# Fitting a nanobody to an S4 domain surface

How can a binder grip a surface where greasy side chains sit among charged ones? Covering hydrocarbon is generally favorable, but a charge stripped of water needs a partner. The RNA-binding S4 domain-containing protein from an Erysipelotrichia bacterium poses this problem to a nanobody. Every structure and outcome here is a computed prediction, and none comes from an experiment.

Target sequence: MIVKINTEYIELQQFLKLTDWISSGGEAKIAVKKLKIKIDGAEENRRGRKIYPGSIVEIENKKYEVK

Starting nanobody: QVQLVESGGGLVQAGGSLRLSCAASRSIPGIRVMGWYRQAPGKQRELVADIYDDGRTVYADSVKGRFTIARDNAKNTAYLQMNSLKPEDTAVYYCNALILGRRVSVLWGQGTQVTVSS

Numbering runs sequentially along each chain, without an antibody scheme. The target site includes helical Glu27, Ile30, Ala31 and Lys34, flanked by loop residues Asp20 to Ser23, Leu35, Lys36 and Glu60. All replacements are in the nanobody, and each variant is made from and compared with the baseline, the best design so far.

## 1. Position 103

Glycine in place of Arg103, in CDR3, is predicted to be neutral. Arginine lies against the target's Asp20, Trp21 and Ser23 and forms a salt bridge with Asp20, whereas glycine only grazes that loop. The bridge seems to add little, perhaps because water competes for both charges. The baseline keeps arginine.

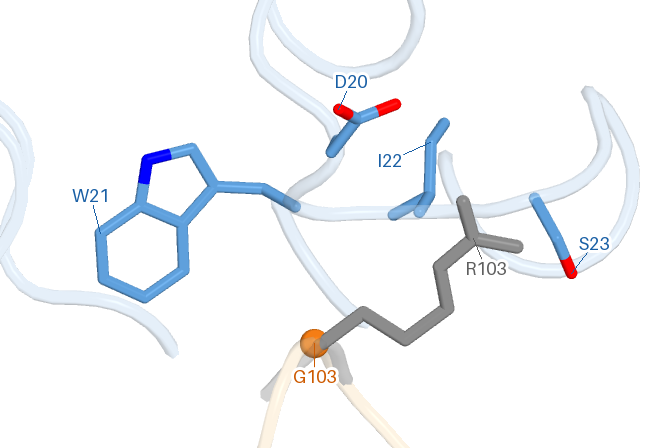
Glycine in place of Arg103 near target Asp20 to Ser23, with the old side chain gray, the new one orange and target residues blue. Throughout, dashed lines are the polar contacts of just the one model drawn; the text follows the consensus of the predictions, so the two can differ.

## 2. Positions 33 and 50

With leucine in place of Val33 (CDR1) and tyrosine in place of Asp50 (CDR2), computed binding goes down. In the baseline, valine rests on the target's Lys34 and aspartate pairs with its charge. The variant has no reliable pose. Crowding or the lost charge could be responsible.

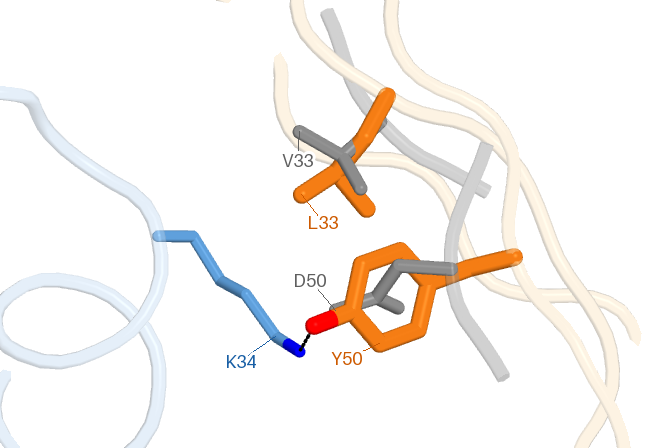
Leucine in place of Val33 and tyrosine in place of Asp50, beside target Lys34.

## 3. Positions 50 and 100

Isoleucine in place of Asp50, together with valine in place of Leu100 in CDR3, is predicted to be strongly deleterious. The model cannot place this nanobody with confidence. Leu100 only brushes the target's Leu35, so the lost salt bridge to target Lys34 is the likelier cause, though it is not isolated.

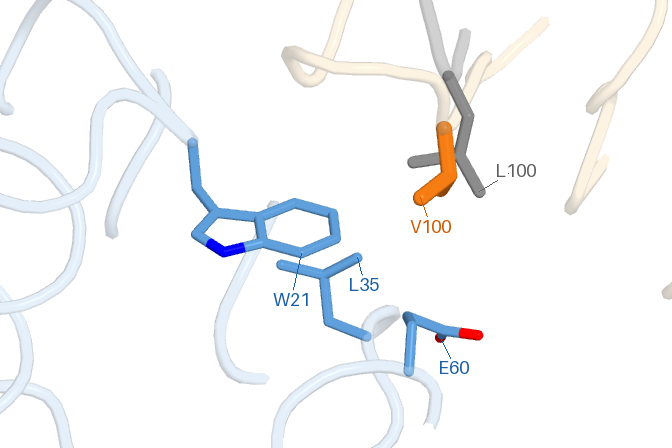
Valine in place of Leu100, near target Trp21, Leu35 and Glu60.

## 4. Position 98

Histidine in place of Leu98, in CDR3, makes the nanobody less likely to bind, by the model. Leucine lies against the target's Lys34, whose stem is hydrocarbon despite its charged tip. Histidine yields no dependable pose, and its polar ring may be a poor cover for that stem.

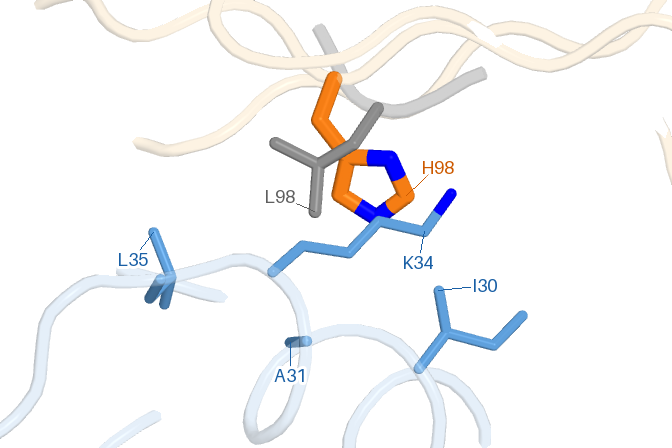
Histidine in place of Leu98, with target Ile30, Ala31, Lys34 and Leu35.

## 5. Position 106

For isoleucine in place of Val106, in CDR3, the predicted effect is positive. Both side chains sit against Glu27 and Ile30 on the target helix. The partners are unchanged, but the extra carbon plausibly fills the space better while preserving valine's branched shape. This variant becomes the baseline.

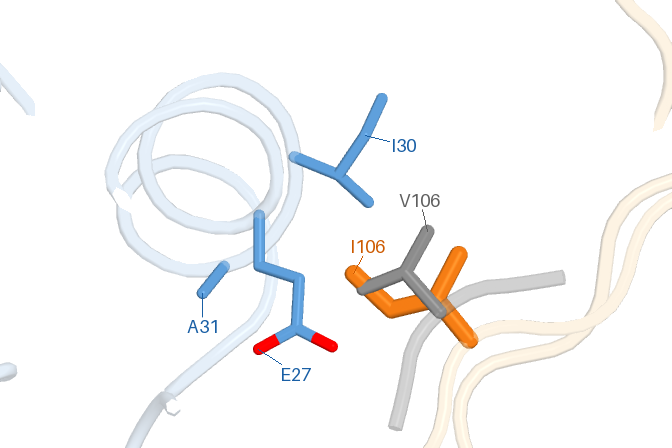
Isoleucine in place of Val106, beside target Glu27, Ile30 and Ala31.

## 6. Positions 98 and 103

A variant with tyrosine in place of Leu98 and glycine in place of Arg103 is far inferior by the score. No credible pose remains to show their contacts with target Lys34 and Asp20. Glycine alone was tolerated on the earlier baseline, so suspicion falls on tyrosine, whose ring may not fit where leucine does.

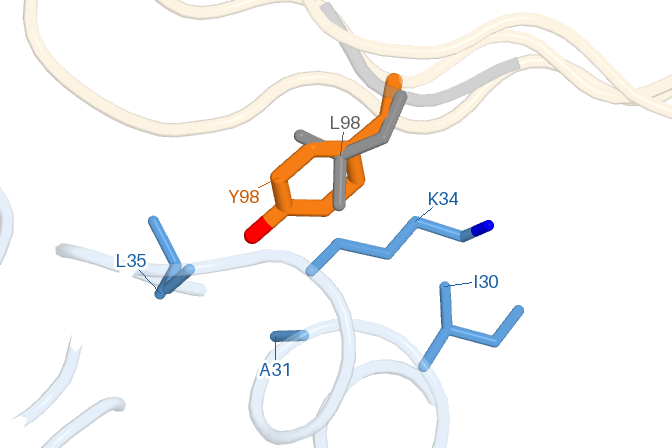
Tyrosine in place of Leu98, with target Ile30, Ala31, Lys34 and Leu35.

## 7. Position 32

Lysine in place of Arg32, in CDR1, leaves computed binding about level. It keeps the salt bridge to the target's Glu60 and also leans against that residue. Either positive side chain apparently serves, and the baseline retains arginine.

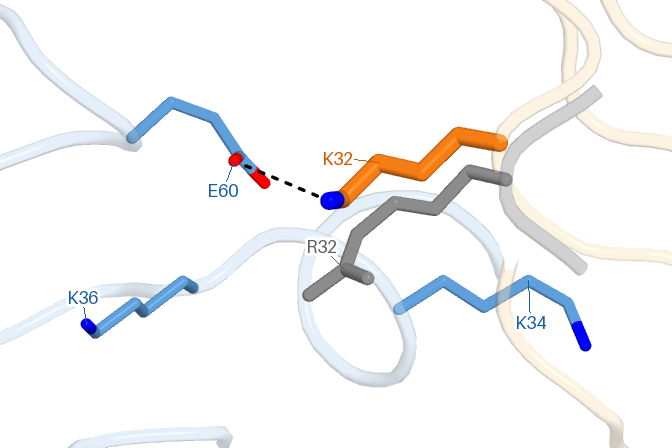
Lysine in place of Arg32, near target Lys34, Lys36 and Glu60.

## 8. Positions 52 and 104

Leucine in place of Tyr52 (CDR2) and tryptophan in place of Val104 (CDR3) send computed binding sharply down. Tyr52 has only glancing contact with target Lys33 and Lys34. Val104, however, nestles against target Trp21 and Leu35 and makes a backbone-to-backbone hydrogen bond with Trp21. The pose becomes uncertain, perhaps because tryptophan pries those backbones apart, though leucine may contribute.

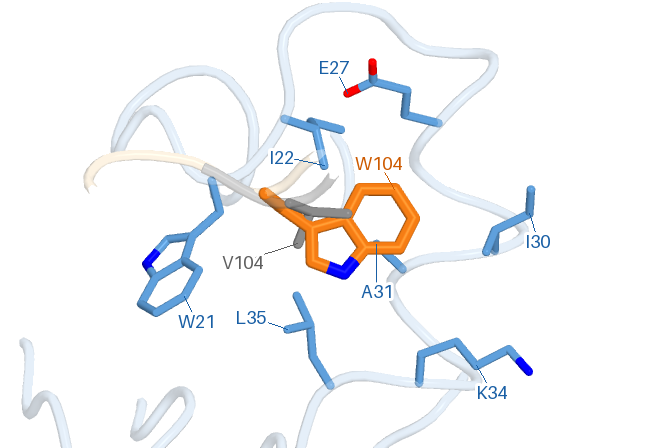
Tryptophan in place of Val104, among target residues including Trp21, Ile22, Ala31 and Leu35.

## 9. Position 103

The predicted effect of lysine in place of Arg103 is negligible. Lysine preserves the salt bridge with target Asp20 but gives up the contact with target Ser23. As with glycine, this position appears forgiving. Arginine stays.

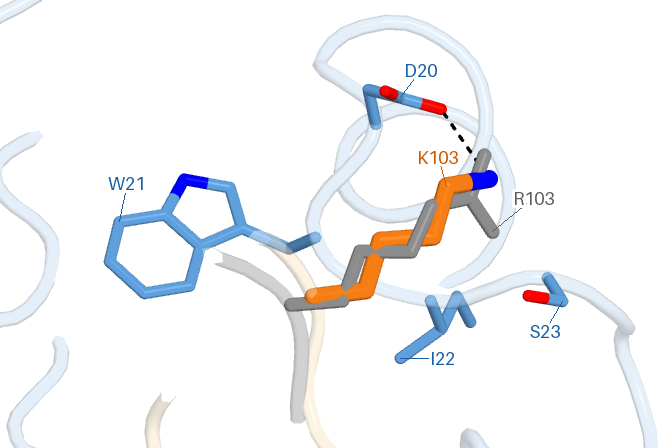
Lysine in place of Arg103, beside target Asp20 to Ser23.

## 10. Position 106

With arginine in place of Ile106, the nanobody is much less likely to bind, by the model. The target's Glu27 might look like a partner for arginine, yet no trustworthy pose emerges. Isoleucine also covers target Ile30, and a long, charged side chain probably cannot reproduce that compact fit.

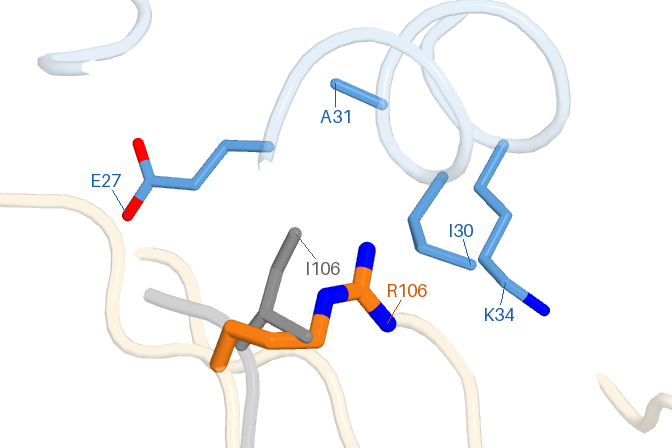
Arginine in place of Ile106, laid onto the earlier design's pose near target Glu27, Ile30, Ala31 and Lys34.

## 11. Positions 50 and 103

Combining glycine in place of Asp50 with isoleucine in place of Arg103 has a strongly negative predicted effect. The side chains that pair with target Lys34 and Asp20 are both gone, and the placement is unresolved. Position 103 has tolerated losing its charge, which points toward Asp50, although isoleucine could bring its own penalty.

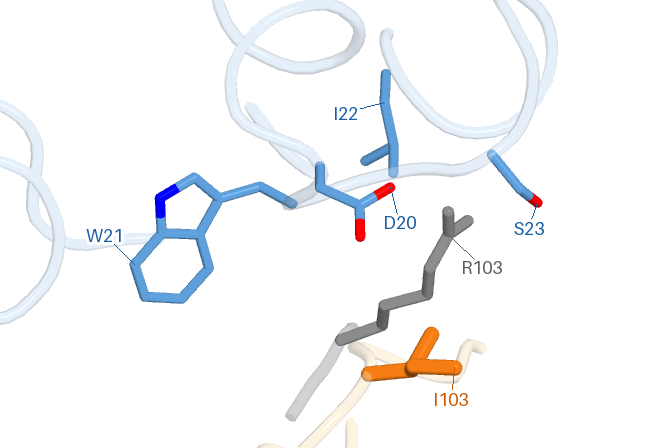
Isoleucine in place of Arg103, laid onto the earlier design's pose beside target Asp20 to Ser23.

## 12. Positions 50 and 98

Tryptophan in place of Asp50, plus histidine in place of Leu98, is predicted to be highly deleterious. The target's Lys34 loses both its charge partner and a nonpolar neighbor, and the model finds no convincing arrangement. Histidine was already unfavorable alone, so tryptophan's share is uncertain.

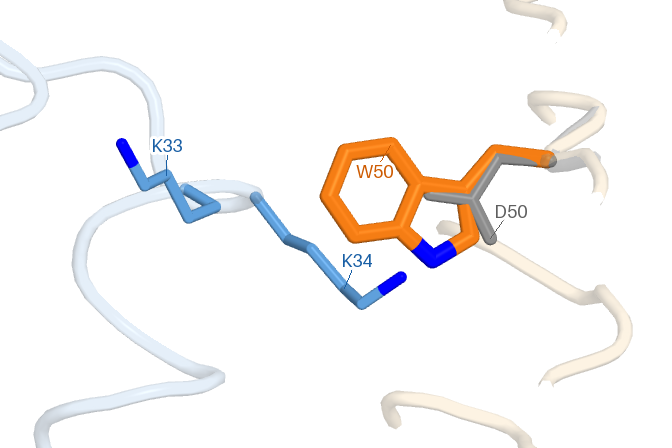
Tryptophan in place of Asp50, laid onto the earlier design's pose near target Lys33 and Lys34.

## 13. Position 52

Asparagine in place of Tyr52 is inferior by the score. Tyrosine's faint contact with the target disappears, and framework Tyr37 loses its hydrogen bond to target Lys34. The nanobody's Arg32 also moves against the like-charged target Lys36. These shifts suggest an indirect effect, but do not establish its cause.

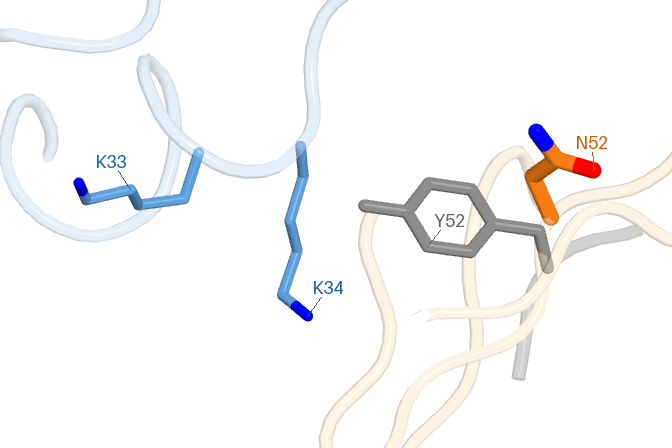
Asparagine in place of Tyr52, near target Lys33 and Lys34.

## 14. Position 100

Isoleucine in place of Leu100 is predicted to be beneficial. In this baseline, leucine rests on target Glu60, while isoleucine reaches the hydrophobic Trp21 and Leu35 as well. The nanobody's Tyr52 also gains a hydrogen bond to the backbone of target Lys34. Moving the branch point seems to aim the same atoms at better partners. The replacement is carried forward.

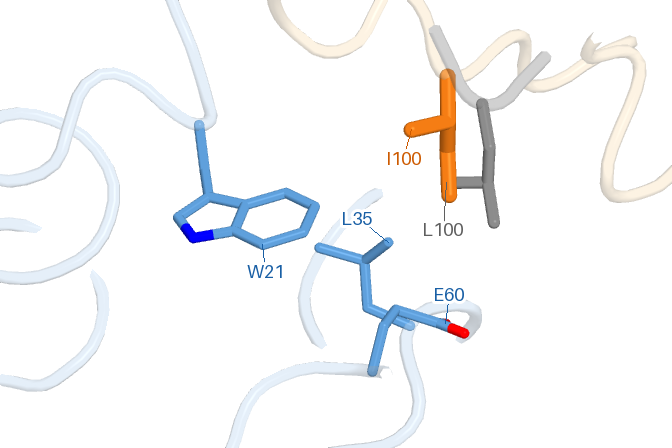
Isoleucine in place of Leu100, beside target Trp21, Leu35 and Glu60.

## 15. Position 33

Computed binding falls with asparagine in place of Val33. Asparagine still touches target Lys34, but an amide probably suits the lysine's stem less well than valine does. The nanobody's Tyr52 trades its hydrogen bond for simple packing on that lysine, and Arg32 approaches the positive target Lys36.

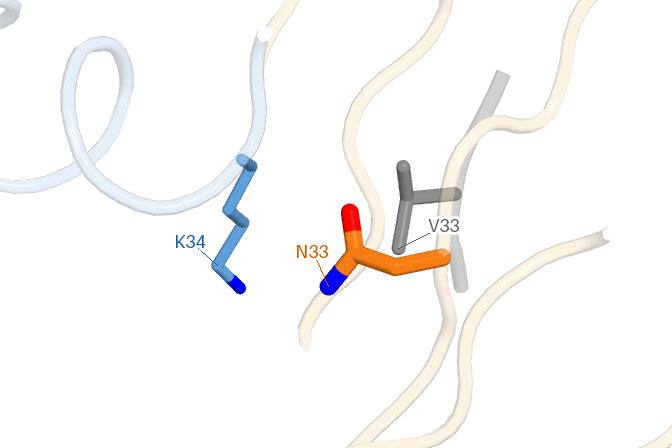
Asparagine in place of Val33, beside target Lys34.

## 16. Positions 52 and 106

Aspartate in place of Tyr52 and serine in place of Ile106 make binding much less likely, by the model. Neither new residue holds a steady contact, so the hydrogen bond to target Lys34 and the packing on Glu27 and Ile30 vanish. The nanobody's Tyr37 also leaves Lys34, and new hydrogen bonds from Arg32 and Arg103 do not compensate. Uncovering the target helix is a plausible cause, but the replacements are not separated.

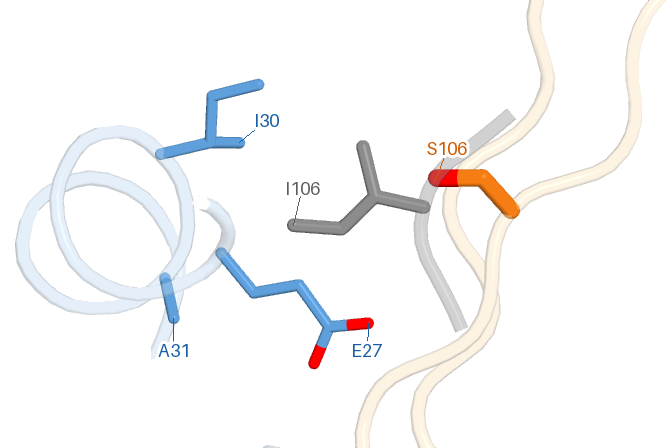
Serine in place of Ile106, near target Glu27, Ile30 and Ala31.

## 17. Positions 52 and 96

Serine in place of Tyr52, with isoleucine in place of Asn96 in CDR3, is superior by the score. Serine makes no lasting target contact, but isoleucine packs against target Ile30, which asparagine only skimmed. The nanobody's Arg32 now hydrogen-bonds to the backbone of target Lys34, despite nearing Lys36. Its Tyr37 releases Lys34, and its Arg103 shifts from target Asp20 toward Ile22. Added hydrophobic contact may explain the gain, though neither replacement is tested alone. Both enter the baseline.

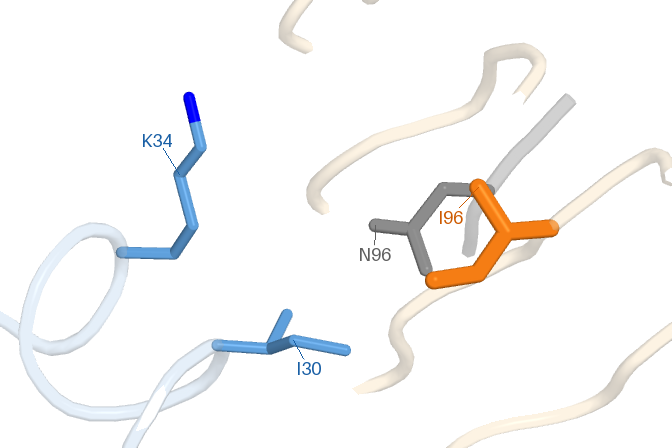
Isoleucine in place of Asn96, beside target Ile30 and Lys34.

## 18. Position 98

Serine in place of Leu98 has a large negative predicted effect. Serine still touches target Lys34, but the nanobody's Ile96 and Ile100 lose hold of target Ile30 and Leu35, and Arg32 loses its backbone hydrogen bond. New salt bridges, from Arg56 to target Glu43 and from Arg103 to target Asp20, do not make up for this. Leucine appears to support the packing around it.

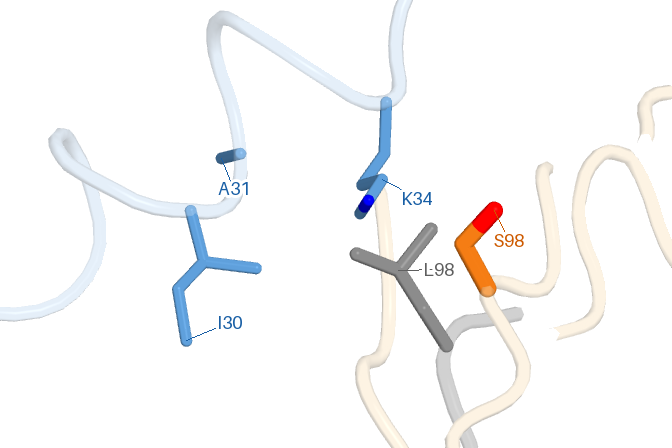
Serine in place of Leu98, with target Ile30, Ala31 and Lys34.

## 19. Positions 32 and 103

With alanine in place of Arg32 and isoleucine in place of Arg103, computed binding drops steeply. In the baseline, Arg32 links to target Glu60 and the Lys34 backbone, while Arg103 packs against target Trp21 and Ile22 and hydrogen-bonds to Ser23 and the Ile22 backbone. Neither new side chain can make such bonds, and no secure pose is found. Either loss could matter.

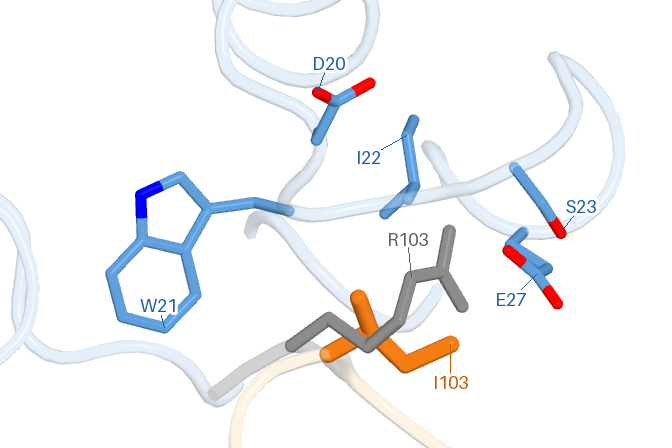
Isoleucine in place of Arg103, near target Asp20 to Ser23 and Glu27.

## What the target wants

The best design is variant 17, carrying Ser52, Ile96, Ile100 and Ile106. It is far superior to the start by the score, and its predicted interface is moderately confident.

Final nanobody: QVQLVESGGGLVQAGGSLRLSCAASRSIPGIRVMGWYRQAPGKQRELVADISDDGRTVYADSVKGRFTIARDNAKNTAYLQMNSLKPEDTAVYYCIALIIGRRVSILWGQGTQVTVSS

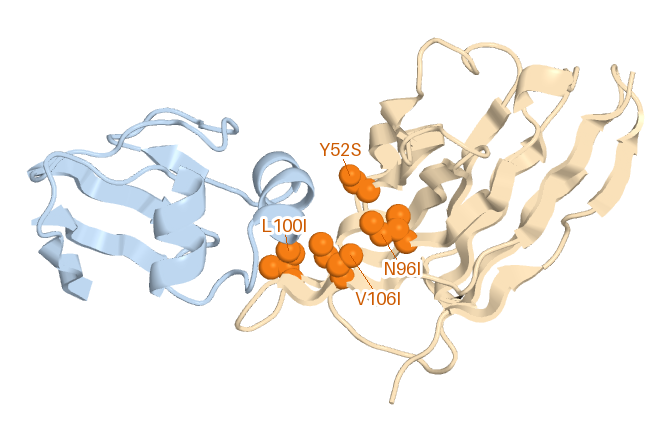
The whole final complex, with the target pale blue, the nanobody pale orange and side chains that differ from the start as orange spheres.

The predictions favor medium-sized aliphatic side chains in CDR3. The nanobody's Ile96 and Ile106 join framework Tyr37 and Trp108 around target Ile30, while Ile100 and Val104 cover target Leu35. Val104 also holds a backbone hydrogen bond to target Trp21.

The target's Lys34 appears to want nonpolar neighbors, supplied by Val33 and Leu98, and a negative partner, supplied by Asp50. Every variant lacking Asp50 fares worse, though each carries another replacement too.

At the edges, the model accepts arginine or lysine at position 32, facing target Glu60. Position 103 tolerates lysine or glycine on early baselines, and position 52 needs no direct contact in the best design.

The predictions argue against polar or charged side chains at positions 33, 98 and 106 and, less certainly, against large rings at 50, 98 and 104. They favor close nonpolar packing around the target helix over extra salt bridges at the rim.